The target is an antitoxin Xre/MbcA/ParS-like toxin-binding domain-containing protein from Paraburkholderia.

Target sequence: MAGLENYYAGDESWDNLEKLALKEYKDVPEVREISARLGENLGLACVIYATIGCGGAEWLDQKVPVLDDLRPLDCINDPVLIKRLREALMRFPV

Starting antibody Fv, with VH and VL each numbered sequentially: VH: EVQLVESGGGLVQPGGSLRLSCAASGFTLDTGASSWVRQAPGKGLEWVSVISLLKGTSYADSVKGRFTISRHNSKNTLYLQMNSLRAEDTAVYYCARSKGFETVWGQGTTVTVSS VL: DIVMTQSPSFLSASVGDRVTITCRASQGINIWVAWYQQKPGKAPKLLIYAADILQSGVPSRFSGSGSGTEFTLTISSLQPEDFATYYCQQTFRGDSPTFGQGTKLEIK

In silico complex, binder last:
């Protein structure tokens, strides 16, 4: 079955979410830790914190079923897998 | 432990108002998304309203203009203000909150709208 | 809103049976469906998310499948504690996460 990257809603949708998350969470202490672990990606760190909350830094090392059991950290240096991670974050249930 | 506890339900006449509360413990409501879902007696689940910091608020057509969802982070509490109540609003009202792909539900509070 | 239609509305089965409940979406929703179990007087319990991912703590006899517009929940060997009402919910549009009408499962 094709991975989530094939359903990715596109960069405009992602950039909108990232902008809102940055505005709200950029100064949260744990976000700094998440950003550093992502290679200084503050925008992605804010979206992760907005979605996961406290414990987002530990989540980066966890196998995530919707990512086909990859860790978030396994996704950040591959242009296909980053889309998989972004789509998952955009579709967290409410 | 993570819990959601609803309160504020009761008996109210048509046209009346009621405010439901959902108190969160073991986590904070300042991340993720929170919602109200209702269930009329003997009927299925109906989503009512959703709030998230990133995507704002939304409402089912049946309640739009009459109900208002809000969140007070300092009190760690979700609210549903219900105005212009109708008999068809009679239901058990649940609050629910998503953290990642996990969802926590309260046990519900009952609203009865009757003359 | 995206309409979710479940079938059947009622189902009666015996312990040990394989049970399948279907849910159809009024438009494509990719894999973004959840399945809930609800027992009388209780809040719904999440069983499956993202069409086929089992929630932690849910018995492995539960499974999900589907994509696009058609989705199924399967119980491979029905147990007495599985009598309940089951709901699908689309989570494709998180600002309007509609439910199916429910399937009441009775154990013979």
């Amino acid at each position: 079955m094709a991975g989530l990257e094939n359903y990715y809603a596109g960069d405009e949708s992602w950039d909108n979410l990232e902008k809102l998350a940055l505005k709200e969470y950029k100064d949260v202490p744990e976000v700094r830790e998440i950003s550093a672990r992502l290679g200084e990606n503050l925008g992605l760190a804010c979206v992760i914190y907005a979605t996961i909350g406290c414990g987002g830094a530990e989540w980066l090392d966890q196998k995530v079923p919707v990512l086909d059991d990859l860790r978030p950290l396994d996704c950040i240096n591959d242009p296909v897998l980053i889309k998989r991670l972004r789509e998952a974050l955009m579709r967290f249930p409410v | 432990e993570v819990q959601l506890v609803e309160s504020g339900g009761g008996l109210v006449q048509p046209g009346g108002s009621l405010r439901l509360s959902c108190a969160a413990s073991g986590f904070t409501l300042d991340t993720g998304a929170s919602s109200w879902v209702r269930q009329a007696p003997g009927k299925g689940l109906e989503w009512v309203s959703v709030i998230s910091l990133l995507k704002g608020t939304s409402y089912a057509d049946s309640v739009k203009g009459r109900f208002t969802i809000s969140r007070h982070n300092s009190k760690n509490t979700l609210y549903l203000q219900m105005n212009s109540l109708r008999a068809e609003d009679t239901a058990v009202y649940y609050c629910a909150r998503s953290k990642g792909f996990e969802t926590v539900w309260g046990q519900g509070t009952t609203v009865t709208v009757s003359s | 809103d995206i309409v979710m239609t479940q079938s059947p509305s009622f189902l009666s089965a015996s312990v040990g049976d394989r049970v399948t409940i279907t849910c159809r979406a009024s438009q494509g929703i990719n894999i973004w469906v959840a399945w809930y179990q609800q027992k009388p007087g209780k809040a719904p319990k999440l069983l499956i998310y993202a069409a086929d991912i089992l929630q932690s703590g849910v018995p492995s006899r539960f499974s999900g499948s589907g994509s696009g517009t058609e989705f199924t929940l399967t119980i491979s060997s029905l147990q007495p504690e599985d009598f309940a009402t089951y709901y699908c919910q689309q989570t494709f549009r998180g600002d309007s996460p509609t439910f199916g009408q429910g399937t009441k499962l009775e154990i013979k």

All structures and binding effects described here come from computation, and none has been measured.

The first step is VL W32Q, and versus the starting design this variant is predicted to be a much weaker binder. In CDR-L1, the tryptophan lies against target L4 and R91. With glutamine there, the model no longer places the antibody on the target with confidence. This suggests that the broad aromatic face provides support that a smaller, flexible amide cannot. The starting design remains the working design.

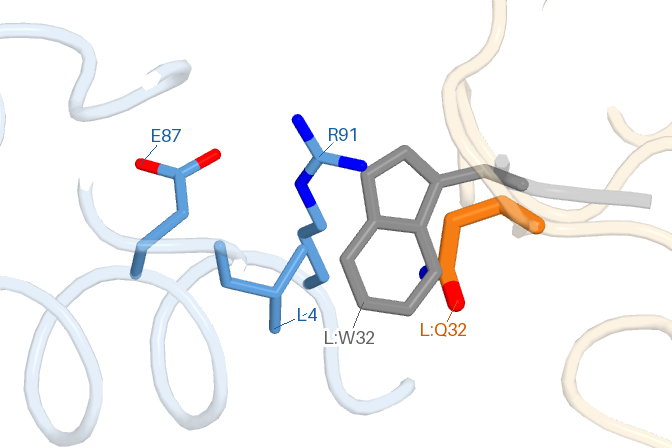
VL W32Q beside target L4, E87 and R91, with the old side chain in gray, the new one in orange and target residues in blue. Dashes in these pictures mark polar contacts in a single prediction; the text follows the consensus of the predictions, so the two can differ.

With VH T103L, predicted affinity for the target increases. The CDR-H3 threonine has no consistent contact, whereas leucine reaches target P93 and V94, probably covering this nonpolar end of the chain better. VL Y49 also meets P93, and VL Q89 gains a hydrogen bond to the V94 backbone, although VH S98 loses its bond to the P93 backbone. The change enters the working design.

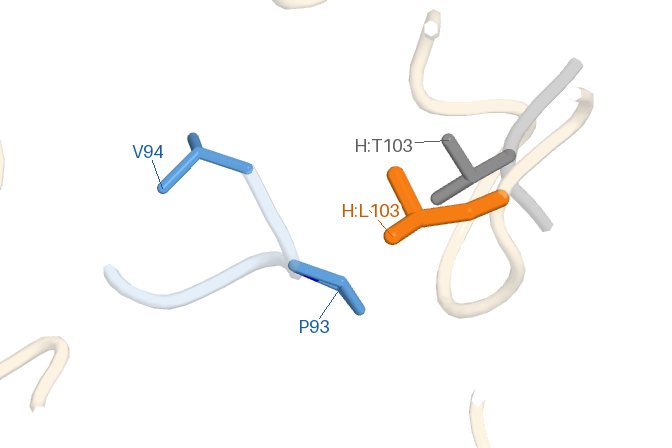
VH T103L with target P93 and V94.

The predicted effect of VL W32Y on binding, judged against the working design, is an improvement. Tryptophan at this stage touches target L4, E87 and R91. Tyrosine retains all three contacts and adds a hydrogen bond to E87. The likely advantage is a ring that preserves the packing while presenting a hydroxyl to the carboxylate. This change is also kept.

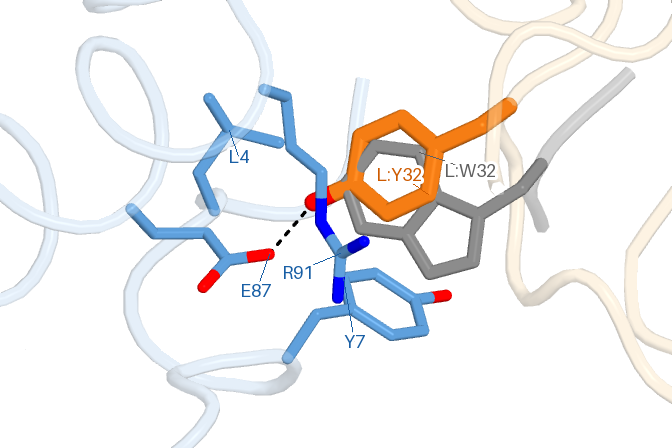
VL W32Y with target L4, Y7, E87 and R91.

Versus the working design, the VH L53Y variant is expected to bind about equally well. Both side chains at this CDR-H2 position rest on target E24 and Y25. The larger ring finds no new partner, and leucine stays.

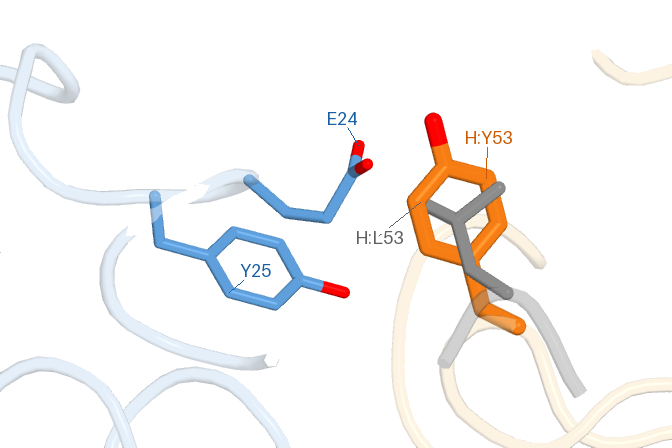
VH L53Y with target E24 and Y25.

For VL I31Y, predicted affinity falls sharply. The CDR-L1 isoleucine contacts target L4 and Y7, while tyrosine keeps Y7 and exchanges L4 for R91. Across the interface, VH L53 takes over target L20 and A21 from VH L54. The ring may therefore disturb how the whole antibody sits, and it is not adopted.

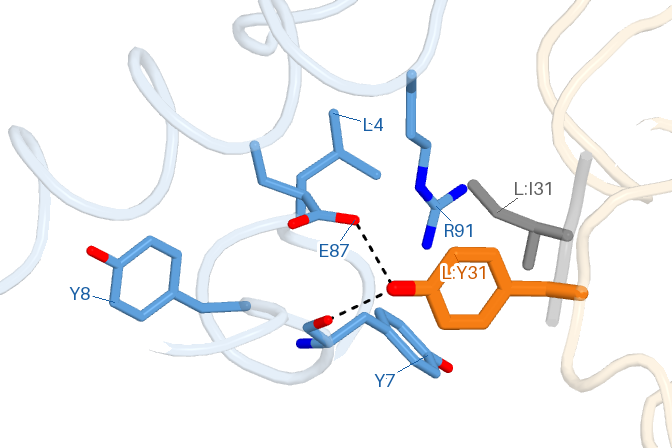
VL I31Y with target L4, Y7, Y8, E87 and R91.

The modelled effect of VL I31L, a more conservative change at the same position, is a reduction in binding. Leucine holds target Y7 but loses L4, and the same shift appears in CDR-H2. Because leucine and isoleucine are isomers, shape seems to matter here beyond size or hydrophobicity. Isoleucine is retained.

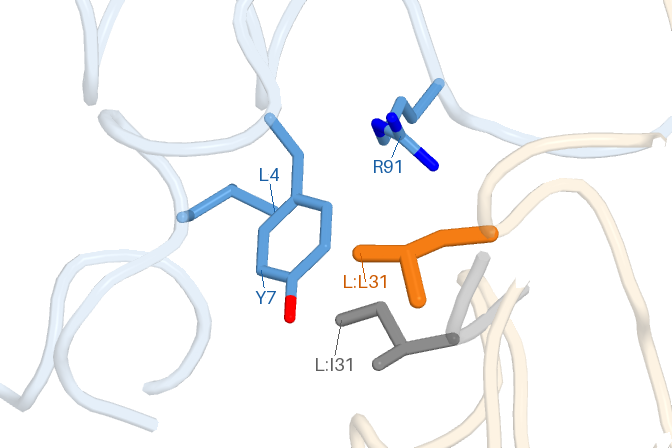
VL I31L with target L4, Y7 and R91.

The VL D52F variant is predicted to be a weaker binder than the working design. The CDR-L2 aspartate touches target M1, but phenylalanine finds no lasting partner. A hydrophobic ring presumably brings little benefit when it has nothing to bury itself against, so aspartate stays.

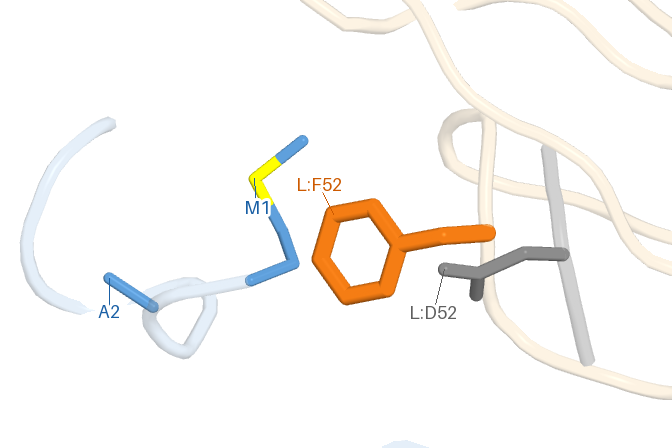
VL D52F with target M1 and A2.

With VH L53I + VL T91Y, computed affinity rises. The VH isoleucine meets target E24 and Y25, just as leucine does. In CDR-L3, tyrosine replaces a threonine that has no stable contact by this stage, and it lies along target R91, F92 and P93. This added packing is a plausible source of the gain, but neither change is tested alone, and CDR-H2 contacts also rearrange. Both are carried forward.

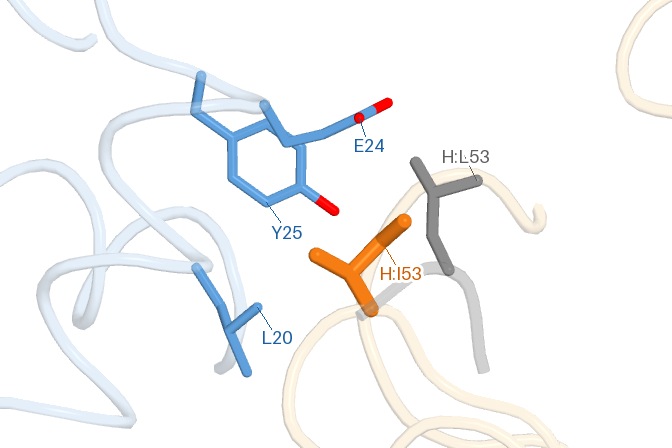
VH L53I, one of the two changes, with target L20, E24 and Y25.

Judged against this new working design, the predicted effect of VH S98K is a loss of affinity. The CDR-H3 serine touches target F92, and lysine extends to V94 as well. It forms no salt bridge, however, and placing a charge among nonpolar side chains may cost more than the extra contact returns. Serine remains.

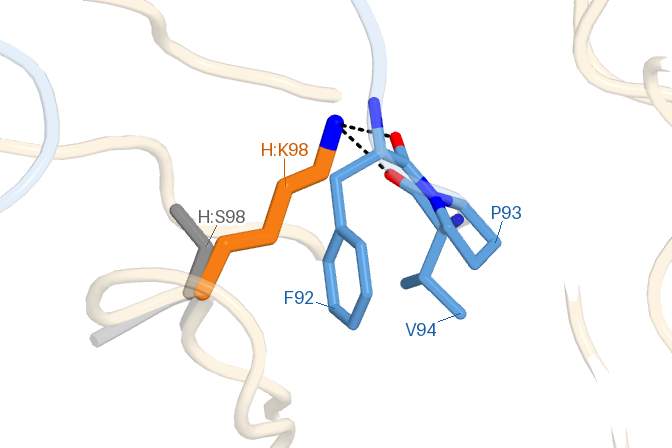
VH S98K with target F92, P93 and V94.

The VL F92Q variant is modelled as roughly an equal of the working design in binding. The backbone hydrogen bond from this CDR-L3 position to target R91 disappears, and glutamine makes no regular contact. Neighboring VL R93 gains a salt bridge to target E87 but also approaches the like charge of R91. Gains and losses may cancel, and the change is set aside.

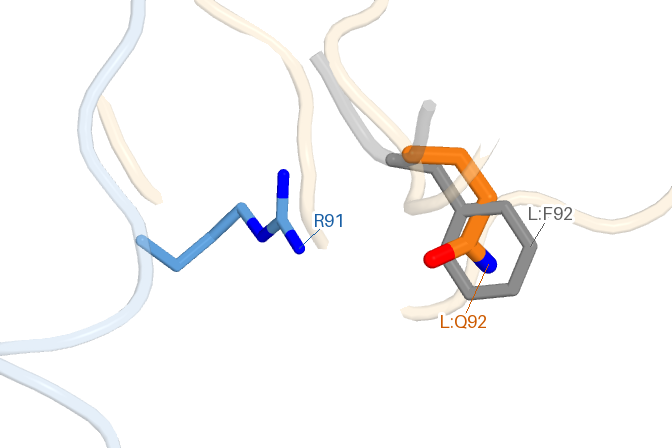
VL F92Q with target R91.

Predicted affinity decreases with VL I53F. Isoleucine and phenylalanine at this CDR-L2 position both touch target M1, P65 and V66, so the contacts do not explain the decline. The working design keeps isoleucine.

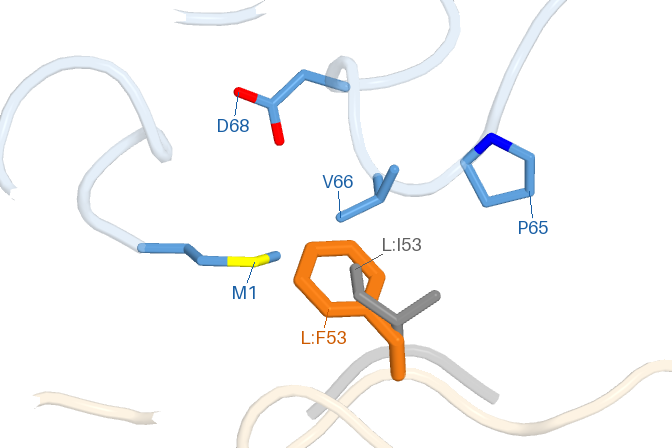
VL I53F with target M1, P65, V66 and D68.

The expected effect of VH F101K + VL Y91I on binding is a large reduction. In the working design, VH F101 of CDR-H3 sits in a hydrophobic cluster of target I52, W59, V64, A88 and F92, while VL Y91 covers target R91 to P93. The variant yields no reliable binding arrangement. A charge in that cluster and the loss of the tyrosine ring could each be damaging, but their shares cannot be separated. Neither change is kept.

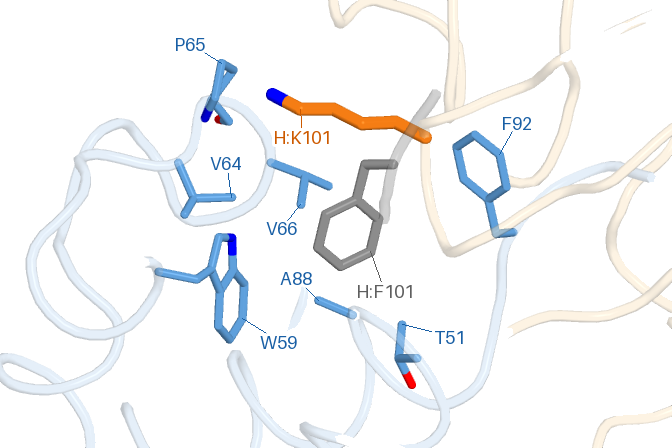
VH F101K, with the variant laid onto the earlier design's pose, near target T51, W59, V64, P65, V66, A88 and F92.

Versus the working design, VH T31Y + VL Y32D is predicted to bind more weakly. In CDR-H1, tyrosine keeps the threonine's contacts with target A50 and G53 but trades Y25 and Y49 for T51 and I52. The VL aspartate forms a salt bridge with target R91, giving up the ring's packing on L4, Y7, E87 and R91 and its hydrogen bond to E87. One ion pair may be a poor substitute for all this, though the VH change could also contribute. Both are dropped.

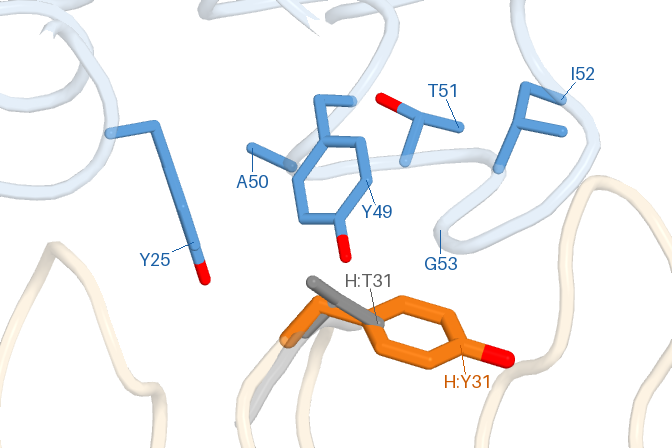
VH T31Y, one of the two changes, with target Y25, Y49, A50, T51, I52 and G53.

When VL I31Y is made in the current working design, predicted affinity again drops steeply. Isoleucine now touches only target Y7, and tyrosine adds L4, so loss of L4 cannot be the general explanation at this position. Adjacent VL Y32 loses its packing on Y7 and E87, which hints that the new ring unsettles its neighbor. Isoleucine stays.

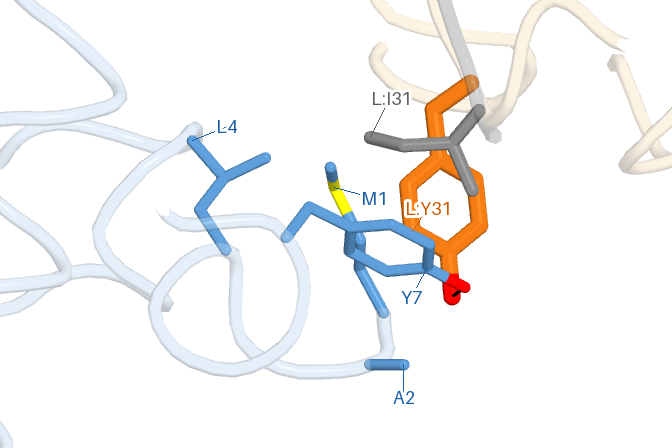
VL I31Y with target M1, A2, L4 and Y7.

The computed effect of VH D30G + VL A50I is weaker binding. In CDR-L2, isoleucine packs against target L4 and V66, where alanine only grazes V66. In CDR-H1, glycine loses the backbone hydrogen bond to target Y25, and VH T31 leaves Y49, A50 and G53. Glycine may loosen the loop, or isoleucine may shift the antibody; the paired changes leave this open. Neither is adopted.

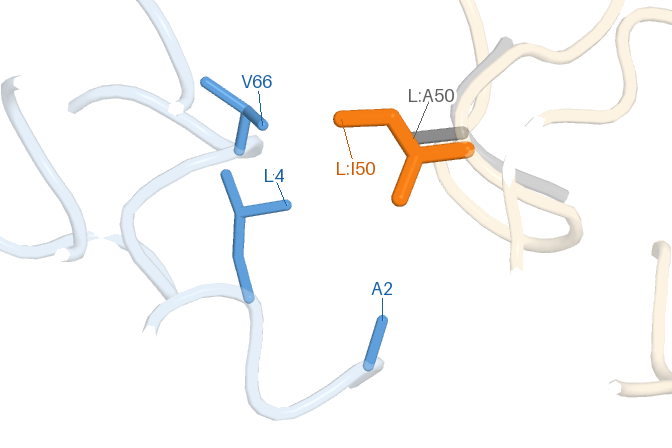
VL A50I, one of the two changes, with target A2, L4 and V66.

The VH I53K variant is predicted to bind about as well as the working design. Lysine leaves target E24 and Y25 for A50 and T51, forming hydrogen bonds to T51 and the L89 backbone. VH K55 gains a salt bridge to E24, while VH L54 loses A50. The loop appears to exchange one set of contacts for another of similar worth, and isoleucine is retained.

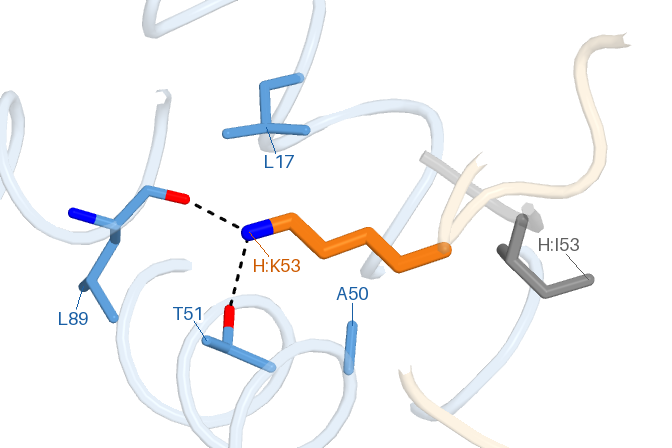
VH I53K, with the old binder laid onto the new pose, near target L17, A50, T51 and L89.

With VH G32A, modelled affinity declines. The CDR-H1 glycine makes a backbone-to-backbone hydrogen bond with target A50, whereas alanine only brushes that residue. Even a methyl group probably hinders the close approach or the backbone conformation this bond requires. Glycine remains.

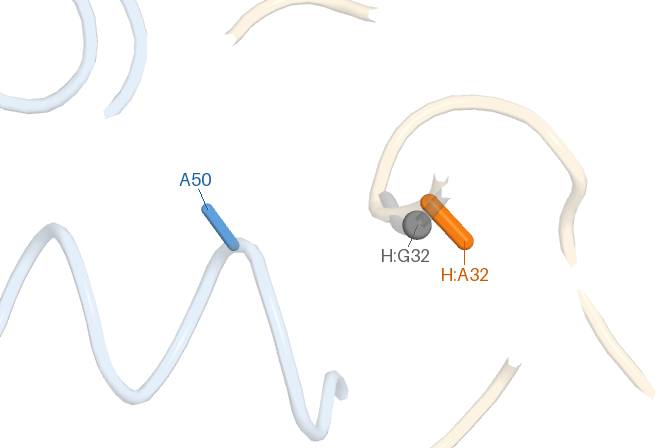
VH G32A with target A50.

The predicted effect of VL Y49F, judged against the working design, is essentially neutral. Either ring at this framework position lies against target V66, F92 and P93, suggesting that the hydroxyl contributes little. Tyrosine is kept.

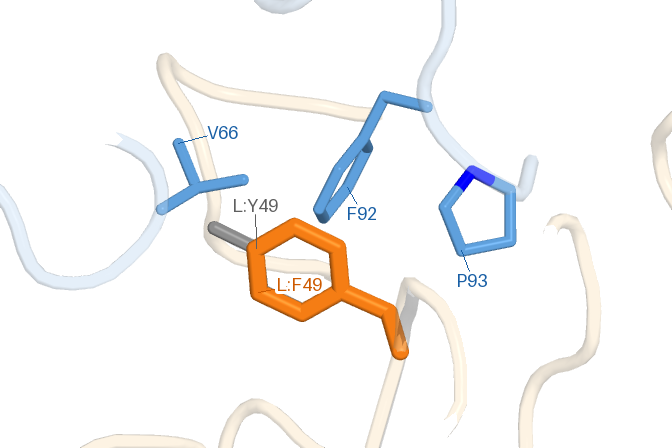
VL Y49F with target V66, F92 and P93.

The best design overall carries VH L53I + T103L and VL W32Y + T91Y. It is predicted to bind far better than the starting design, with a confidently modelled interface.

Final sequence: VH: EVQLVESGGGLVQPGGSLRLSCAASGFTLDTGASSWVRQAPGKGLEWVSVISILKGTSYADSVKGRFTISRHNSKNTLYLQMNSLRAEDTAVYYCARSKGFELVWGQGTTVTVSS VL: DIVMTQSPSFLSASVGDRVTITCRASQGINIYVAWYQQKPGKAPKLLIYAADILQSGVPSRFSGSGSGTEFTLTISSLQPEDFATYYCQQYFRGDSPTFGQGTKLEIK

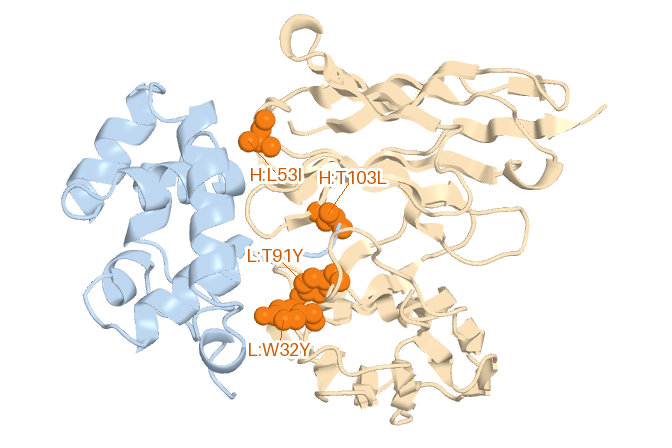
The final complex, with the target in pale blue, the binder in pale orange and side chains that differ from the start as orange spheres.

The predictions favor a binder that surrounds the target's C-terminal residues, R91 to V94, with nonpolar and aromatic side chains. These include leucine at VH 103, either tyrosine or phenylalanine at VL 49, and tyrosine at VL 91. VH F101 fills the neighboring hydrophobic cluster, although it and VL 91 are varied only alongside other changes. At VL 32, the preferred residue is tyrosine, which combines ring packing with a hydrogen bond to target E87.

Elsewhere the models favor keeping compact shapes: glycine at VH 32 for backbone pairing with target A50, serine at VH 98, and isoleucine at VL 31 and VL 53. VH 53 accepts varied side chains, and VL 92 tolerates glutamine. The changes to avoid are removing the ring at VL 32, placing lysine in the nonpolar region around target F92, and introducing aromatic bulk at VL 31, 52 or 53. A new contact or salt bridge does not by itself raise predicted affinity, particularly when existing packing is lost in exchange.